User: The target is a DUF1840 domain-containing protein from Betaproteobacteria.

Target sequence: MLITFKSATNADLIMHEKSGKEILLLLGKNPDEARGIITVEQLPGAVATLQQATAAEKASSSETATSPSETEPDDEPPVSLAQRAAPFIDMLERAIKAGNPVLWGV

Starting minibinder: SREEYEFYTRMYKALDGGKDAEGERLSLSVVRILRESPRIRRAFARFMVRVMGFEPSDVEEVFRIWERRAAAILA

Backbone model:
Amino acid sequence: MLITFKSATNADLIMHEKSGKEILLLLGKNPDEARGIITVEQLPGAVATLQQATAAEKASSSETATSPSETEPDDEPPVSLAQRAAPFIDMLERAIKAGNPVLWGV
Amino acid sequence: SREEYEFYTRMYKALDGGKDAEGERLSLSVVRILRESPRIRRAFARFMVRVMGFEPSDVEEVFRIWERRAAAILA
């Protein structure tokens, strides 16, 4: 299932439901609610929270994922919050600059 | 690889990016690449599943959404 995030300054951001719910949980939102909003006032805090979470994960992954030999990706690259959250963080940053909220379920 | 990951992350950001003229231009470029290169399209589909966590059954639907957006920009 897909979840779609909307903001006036961004194309609709399409994510898998699991990834979207993980992000919403980190932001203190209820992922089981069909609809929600990150208000303009909440946007800077949301960006900071996600950047902190992705930085902590990246530091941990970098210690483990450094491999001396790379021709193709390993059989399966790790699924990480940094990878899944990057477009969402971009959306939030655009929304901050424009003064627009981010919504979903609408 | 890391370079491949960064390439596909940029493609995804372009597709679901800004609505300004630059964002629309980038989105159209990405849709054209996916249409013209079956190899890149397949690799991007793998990225969507393995890295972004999409279900394989949803990937073609998302591609259709992006293609429809590109068509609307050009109309």
């Amino acid at each position: 299932m897909l979840i779609t995030f909307k903001s006036a300054t961004n194309a609709d951001l399409i994510m898998h439901e699991k990834s979207g719910k993980e992000i919403l949980l980190l932001l203190g939102k209820n992922p089981d609610e069909a609809r929600g909003i990150i208000t303009v006032e909440q946007l800077p805090g949301a960006v900071a929270t996600l950047q902190q979470a992705t930085a902590a994960e990246k530091a941990s992954s970098s210690e483990t994922a450094t491999s001396p030999s790379e021709t193709e990706p390993d059989d399966e690259p790790p699924v990480s919050l940094a990878q899944r959250a990057a477009p969402f963080i971009d959306m939030l940053e655009r929304a901050i600059k424009a003064g627009n909220p981010v919504l979903w379920g609408v | 690889s890391r370079e491949e990951y960064e390439f596909y992350t940029r493609m995804y950001k372009a597709l679901d990016g800004g609505k300004d003229a630059e964002g629309e231009r980038l989105s159209l470029s990405v849709v054209r690449i996916l249409r013209e290169s079956p190899r890149i399209r397949r690799a991007f589909a793998r990225f969507m599943v393995r890295v972004m966590g999409f279900e394989p059954s949803d990937v073609e639907e998302v591609f259709r959404i992006w293609e429809r957006r590109a068509a609307a920009i050009l109309a």

All structures and binding outcomes here are computed, and none has been checked by experiment.

What does Y5E do in the binder's first helix?

Advisor: Y5 rests against target Q83. With glutamate there, predicted affinity is lower, and the starting design remains the parent. The variant cannot be placed reliably on the target, so in this parent the ring may help steady the interface.

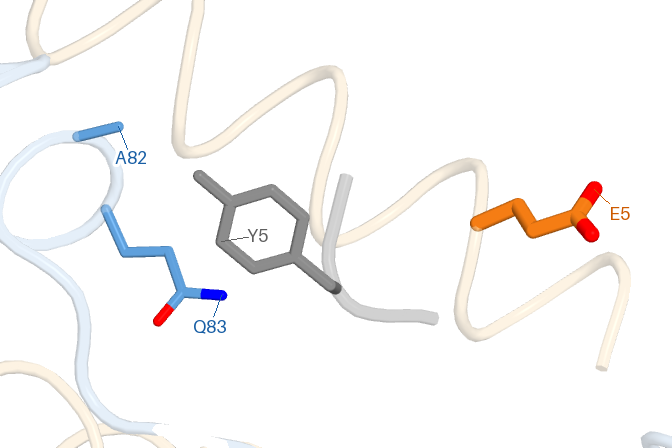
Y5E is overlaid on the parent's pose beside target A82 and Q83, with the old side chain gray, the new one orange and target residues blue. Throughout, dashed lines are the polar contacts of just the one model drawn; the text counts only contacts that most of the models share.

User: What about D16T/A43K/L74A?

Advisor: D16, in helix 1, touches target L13 and hydrogen-bonds to the backbone of target I14, while its own backbone bonds to target N10. Binder A43 and L74 make no lasting contact. Predicted affinity is about the same, so the parent stays. T16 loses the I14 bond, binder K19 gains contacts with target S7 and A8, and binder R69 shifts from target D12 to A11. These gains and losses may cancel.

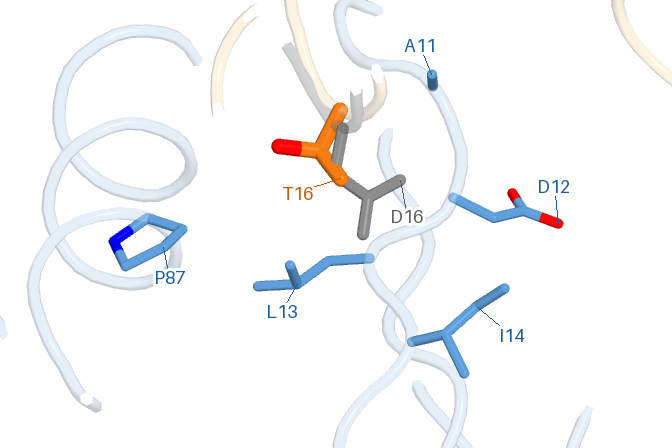
D16T is shown with target A11, D12, L13, I14 and P87.

User: And M52Y, in helix 3?

Advisor: M52 lies against target Q83, R84 and P87, and its backbone bonds to target S19. The variant is expected to bind much like the parent and is not kept. Y52 retains all but Q83, while a few contacts elsewhere drop away. The ring seems an adequate substitute for methionine.

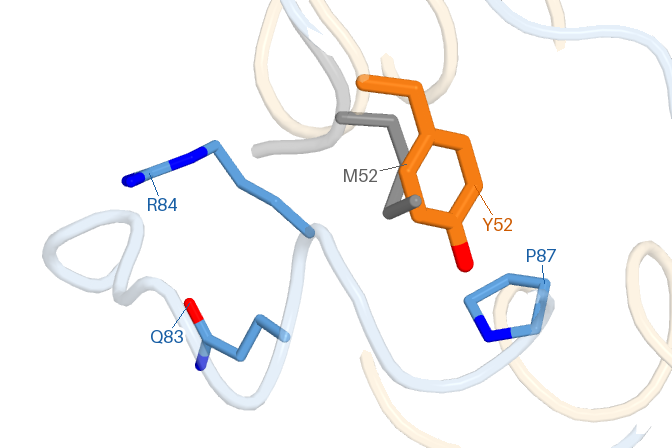
M52Y appears beside target Q83, R84 and P87.

User: How does F54L fare?

Advisor: F54, in the loop after helix 3, nestles among target L2, I14 and M15. Leucine is expected to make a weaker binder and is dropped. No dependable binding arrangement emerges, which suggests that this hydrophobic patch needs the reach or flat face of phenylalanine.

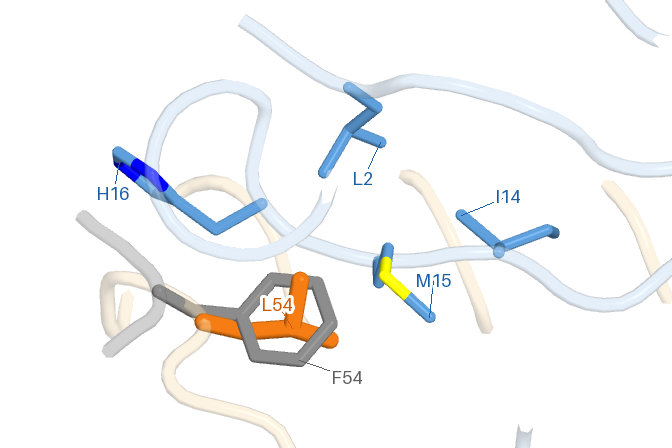
F54L is shown with target L2, I14, M15 and H16.

User: What happens with K19M?

Advisor: K19, in the loop after helix 1, runs along target T9, N10 and A11, with a backbone-to-backbone hydrogen bond to T9. Predicted affinity is lower, so lysine stays. The variant's placement is uncertain. Methionine could make the same backbone bond, so the side chain probably matters too, perhaps because a charged tip suits this polar loop.

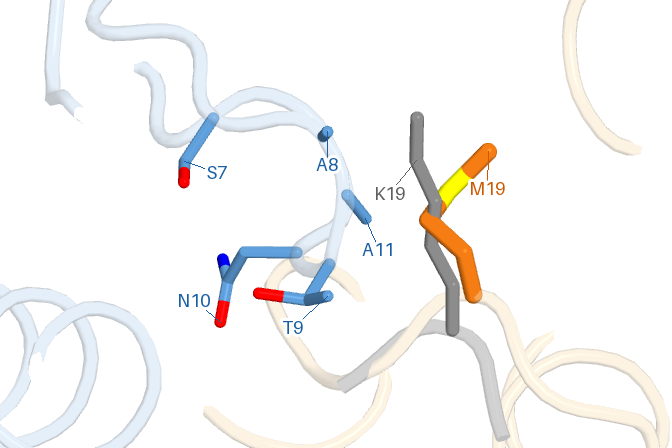
K19M sits beside target residues S7 through A11.

User: And K13M, in helix 1?

Advisor: K13 contacts target A86, P87 and D90, forming a salt bridge with D90. Predicted affinity is much higher, and this variant becomes the parent. M13 touches the same residues without the salt bridge. The alanine and proline offer a nonpolar surface, which methionine probably covers without the cost of partly burying a charge.

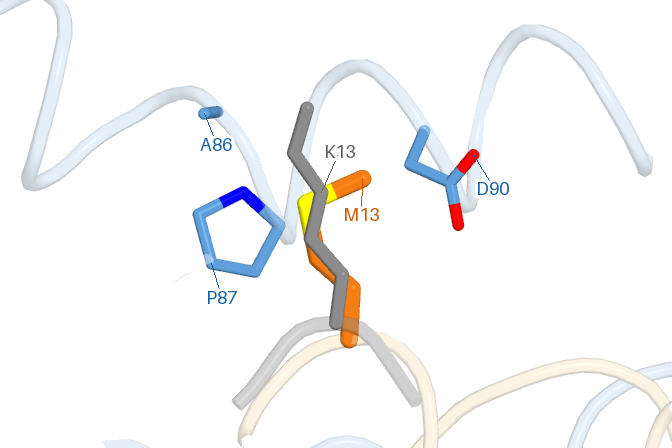
K13M is shown against target A86, P87 and D90.

User: What does Y12F/D16S/M52Y do?

Advisor: Y12, in helix 1, touches target P87, and both it and binder D16 bond to the backbone of target I14. M52's side chain now leans on target R84. The variant is expected to be a stronger binder, and all three changes join K13M in the parent.

Both I14 bonds disappear, but F12 adds target L13, S16 keeps target N10 and L13, and Y52 adds target P87. Better nonpolar packing may outweigh the lost bonds. No single change can take the credit, and M52Y alone makes little difference in the starting design.

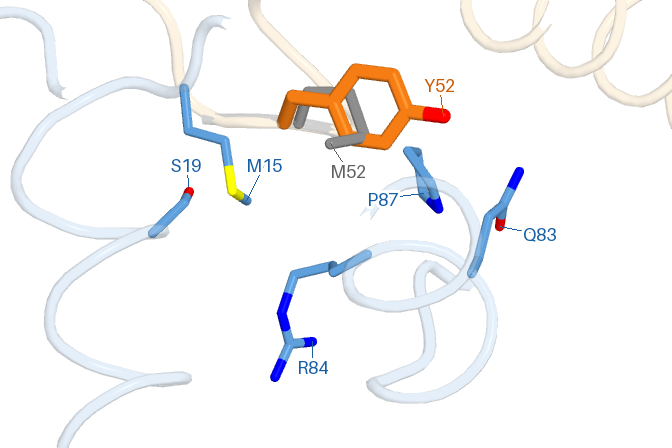
M52Y is shown among target M15, S19, Q83, R84 and P87.

User: What about F54H?

Advisor: F54 here touches target L2, I14, M15 and H16. Histidine gives lower predicted affinity and is not kept. H54 holds on to M15 and H16 but loses L2 and I14. Together with the leucine result, this suggests that the site prefers a ring that is both large and nonpolar.

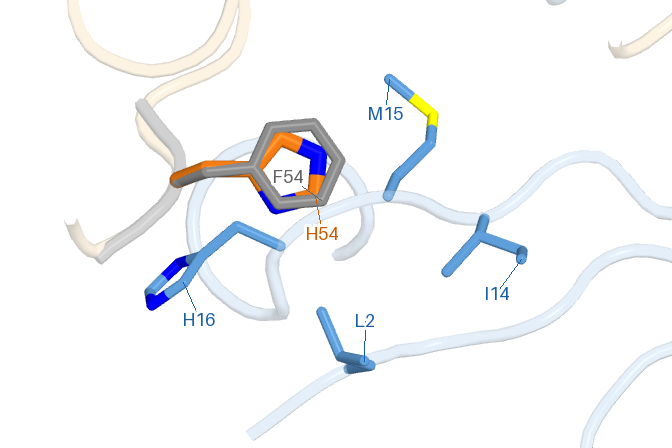
F54H appears with target L2, I14, M15 and H16.

User: And R50S, in helix 3?

Advisor: R50 forms a salt bridge with target E76. Predicted affinity hardly moves, and the parent stays. S50 only grazes target V79. The bridge apparently adds little, as is common for charge pairs that compete with water.

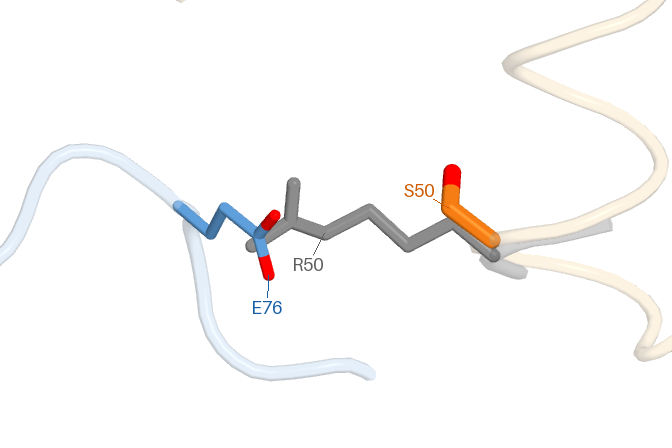
R50S is shown with target E76.

User: How does R2V compare?

Advisor: R2, at the start of helix 1, just brushes target P77. Expected binding is similar, so the change is left out. V2 sits more fully against P77, but binder G17 loses its backbone bond to target N10. Both effects may be small, or they may offset each other.

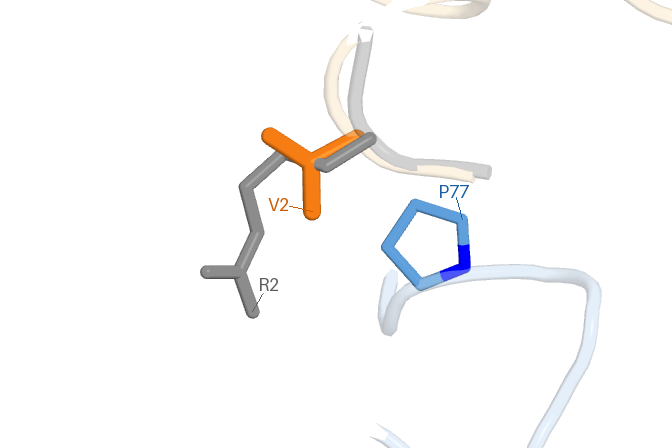
R2V sits next to target P77.

User: What does Y5E do in the current parent?

Advisor: Y5 now rests on target P77 instead of Q83. This time predicted affinity is higher, and E5 is carried into the new parent. The glutamate hydrogen-bonds to target Q83. With the tyrosine already away from Q83 and the interface altered elsewhere, the ring is plausibly easier to give up. The same change can thus have opposite effects in different parents.

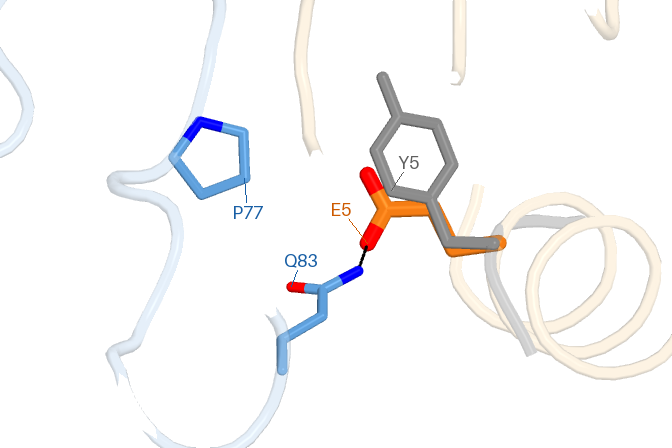
Y5E is shown with target P77 and Q83.

User: What about M13H/K19A/Y52A?

Advisor: M13 covers target A86, P87 and D90, K19 follows target T9 through A11, and Y52 meets target S19, R84 and P87. This is expected to be a far weaker binder and is discarded. It has no trustworthy modelled position. Disturbing all these packing sites at once is the likely cause, though their shares cannot be separated.

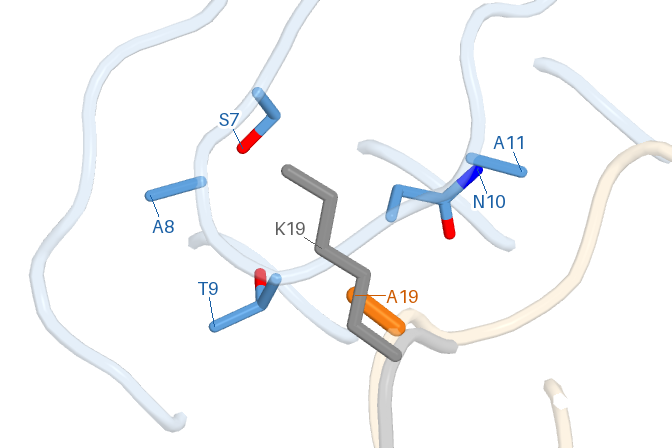
K19A appears beside target residues S7 through A11.

User: And G18E, in the loop after helix 1?

Advisor: G18 makes only glancing contact with target T9, N10 and R94. Predicted affinity is essentially unchanged, so glycine stays. E18 forms a salt bridge with target R94, while binder G17 loses its bond to target N10. The new charge pair may only repay a small disturbance of the loop.

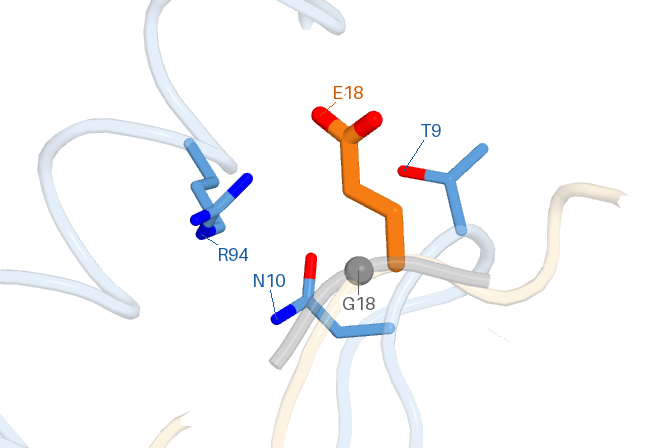
G18E is shown with target T9, N10 and R94.

User: What happens with V51S?

Advisor: V51, in helix 3, sits against target V79 and Q83. A weaker binder is expected, and the parent stands. S51 keeps only V79, and the contacts of binder G17 with target N10 and binder E55 with target H16 also go. Serine is probably too small and polar to fill the valine's place.

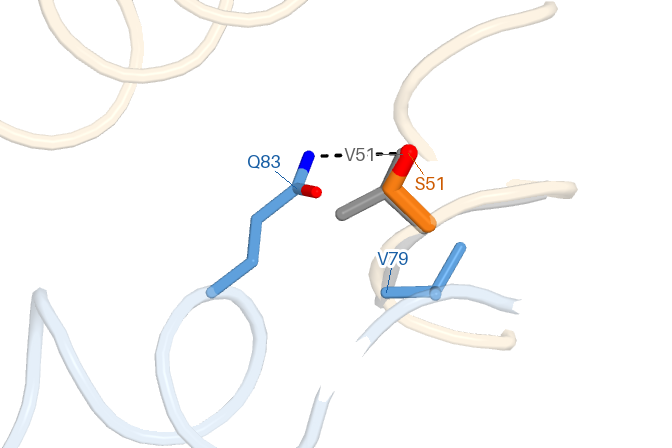
V51S sits beside target V79 and Q83.

User: How about E5Q/G18A/K19I?

Advisor: E5 bonds to target Q83, G18 skims target T9, N10 and R94, and K19 lines target T9 through A11. Predicted affinity is lower, and none of the changes is kept. Q5 and I19 preserve the old contacts, A18 leans on target R94, and binder G17 loses its bond to target N10. That bond also vanishes in neutral variants, so the contacts do not explain the drop.

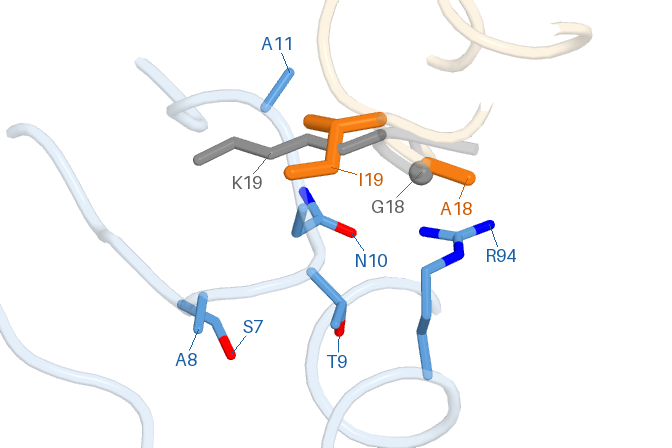
K19I and G18A are shown with target S7 through A11 and R94.

User: And V62H, in helix 4?

Advisor: V62 presses against target L2 and I14. Predicted affinity is much lower, so valine stays. H62 gains a hydrogen bond to the backbone of I14 but leaves L2, and binder S16, G17 and K19 lose contact with target L13, N10 and A11, respectively. A larger, polar ring probably fits this hydrophobic patch poorly and unsettles the rest.

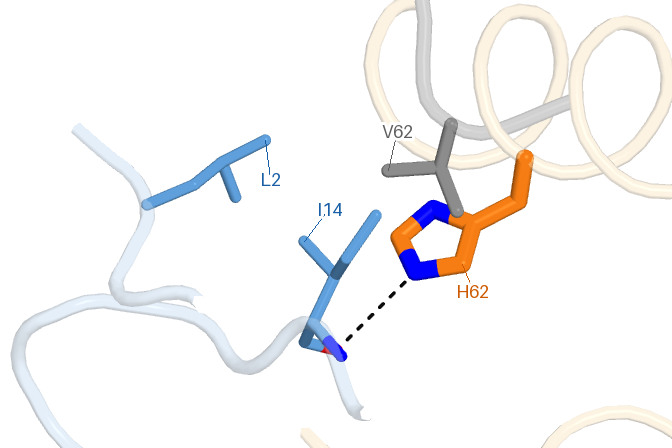
V62H appears with target L2 and I14.

User: What does G17F/Y52W/W66L do?

Advisor: G17's backbone bonds to target N10 and A11, Y52 contacts target S19, R84 and P87, and W66, in helix 4, scarcely reaches target I14. The variant is expected to be a much weaker binder and is set aside. Its position on the target is unresolved. Replacing glycine may distort the loop, tryptophan may crowd its site, or losing W66 may loosen the binder's fold, but these possibilities cannot be told apart.

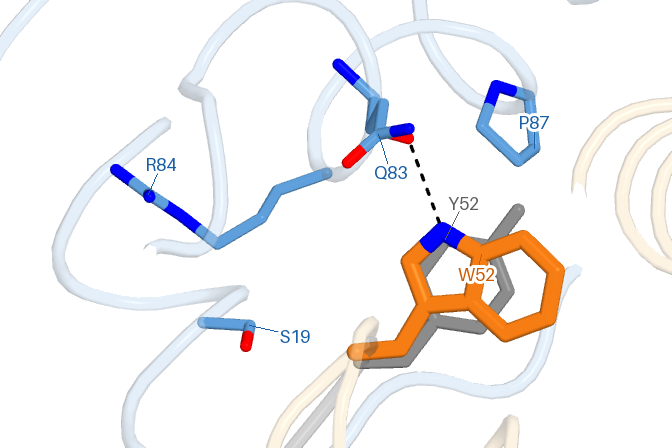
Y52W is shown with target S19, Q83, R84 and P87.

User: Which design comes out best overall?

Advisor: The one carrying Y5E/Y12F/K13M/D16S/M52Y. Its predicted affinity is much higher than the starting design's, and its interface is modelled with confidence.

Final sequence: SREEEEFYTRMFMALSGGKDAEGERLSLSVVRILRESPRIRRAFARFMVRVYGFEPSDVEEVFRIWERRAAAILA

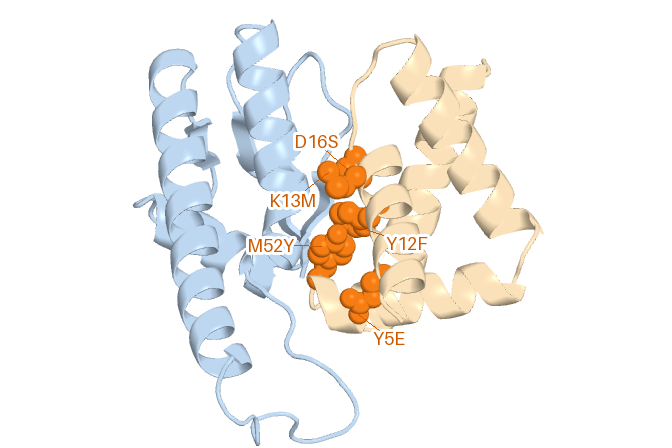
The whole final complex has the target in pale blue and the binder in pale orange, with side chains that differ from the start as orange spheres.

User: What does this target want from a binder?

Advisor: The predictions favor nonpolar cover on two patches. Around target A86 and P87, they favor methionine over lysine at binder position 13, the clearest single gain. Aromatic F12 and Y52 share that surface, although their benefit appears only as a set with S16. Nearby, valine at binder position 51 suits target V79 and Q83. On target L2, I14 and M15, the preference is for phenylalanine at binder position 54, with a compact hydrophobe such as valine at 62.

Along target T9 through A11, the predictions favor keeping the binder's backbone hydrogen bonds and lysine at 19. Keeping binder G17 also seems prudent, though it is never changed alone. Glutamate at binder position 5 offers a bond to target Q83, but helps only in the already improved parent.

They argue against polar side chains at binder positions 51, 54 and 62, and against trading the ring at 54 for leucine. Salt bridges to target E76 or R94 bring no clear predicted benefit, and the one to D90 is worth giving up for nonpolar packing.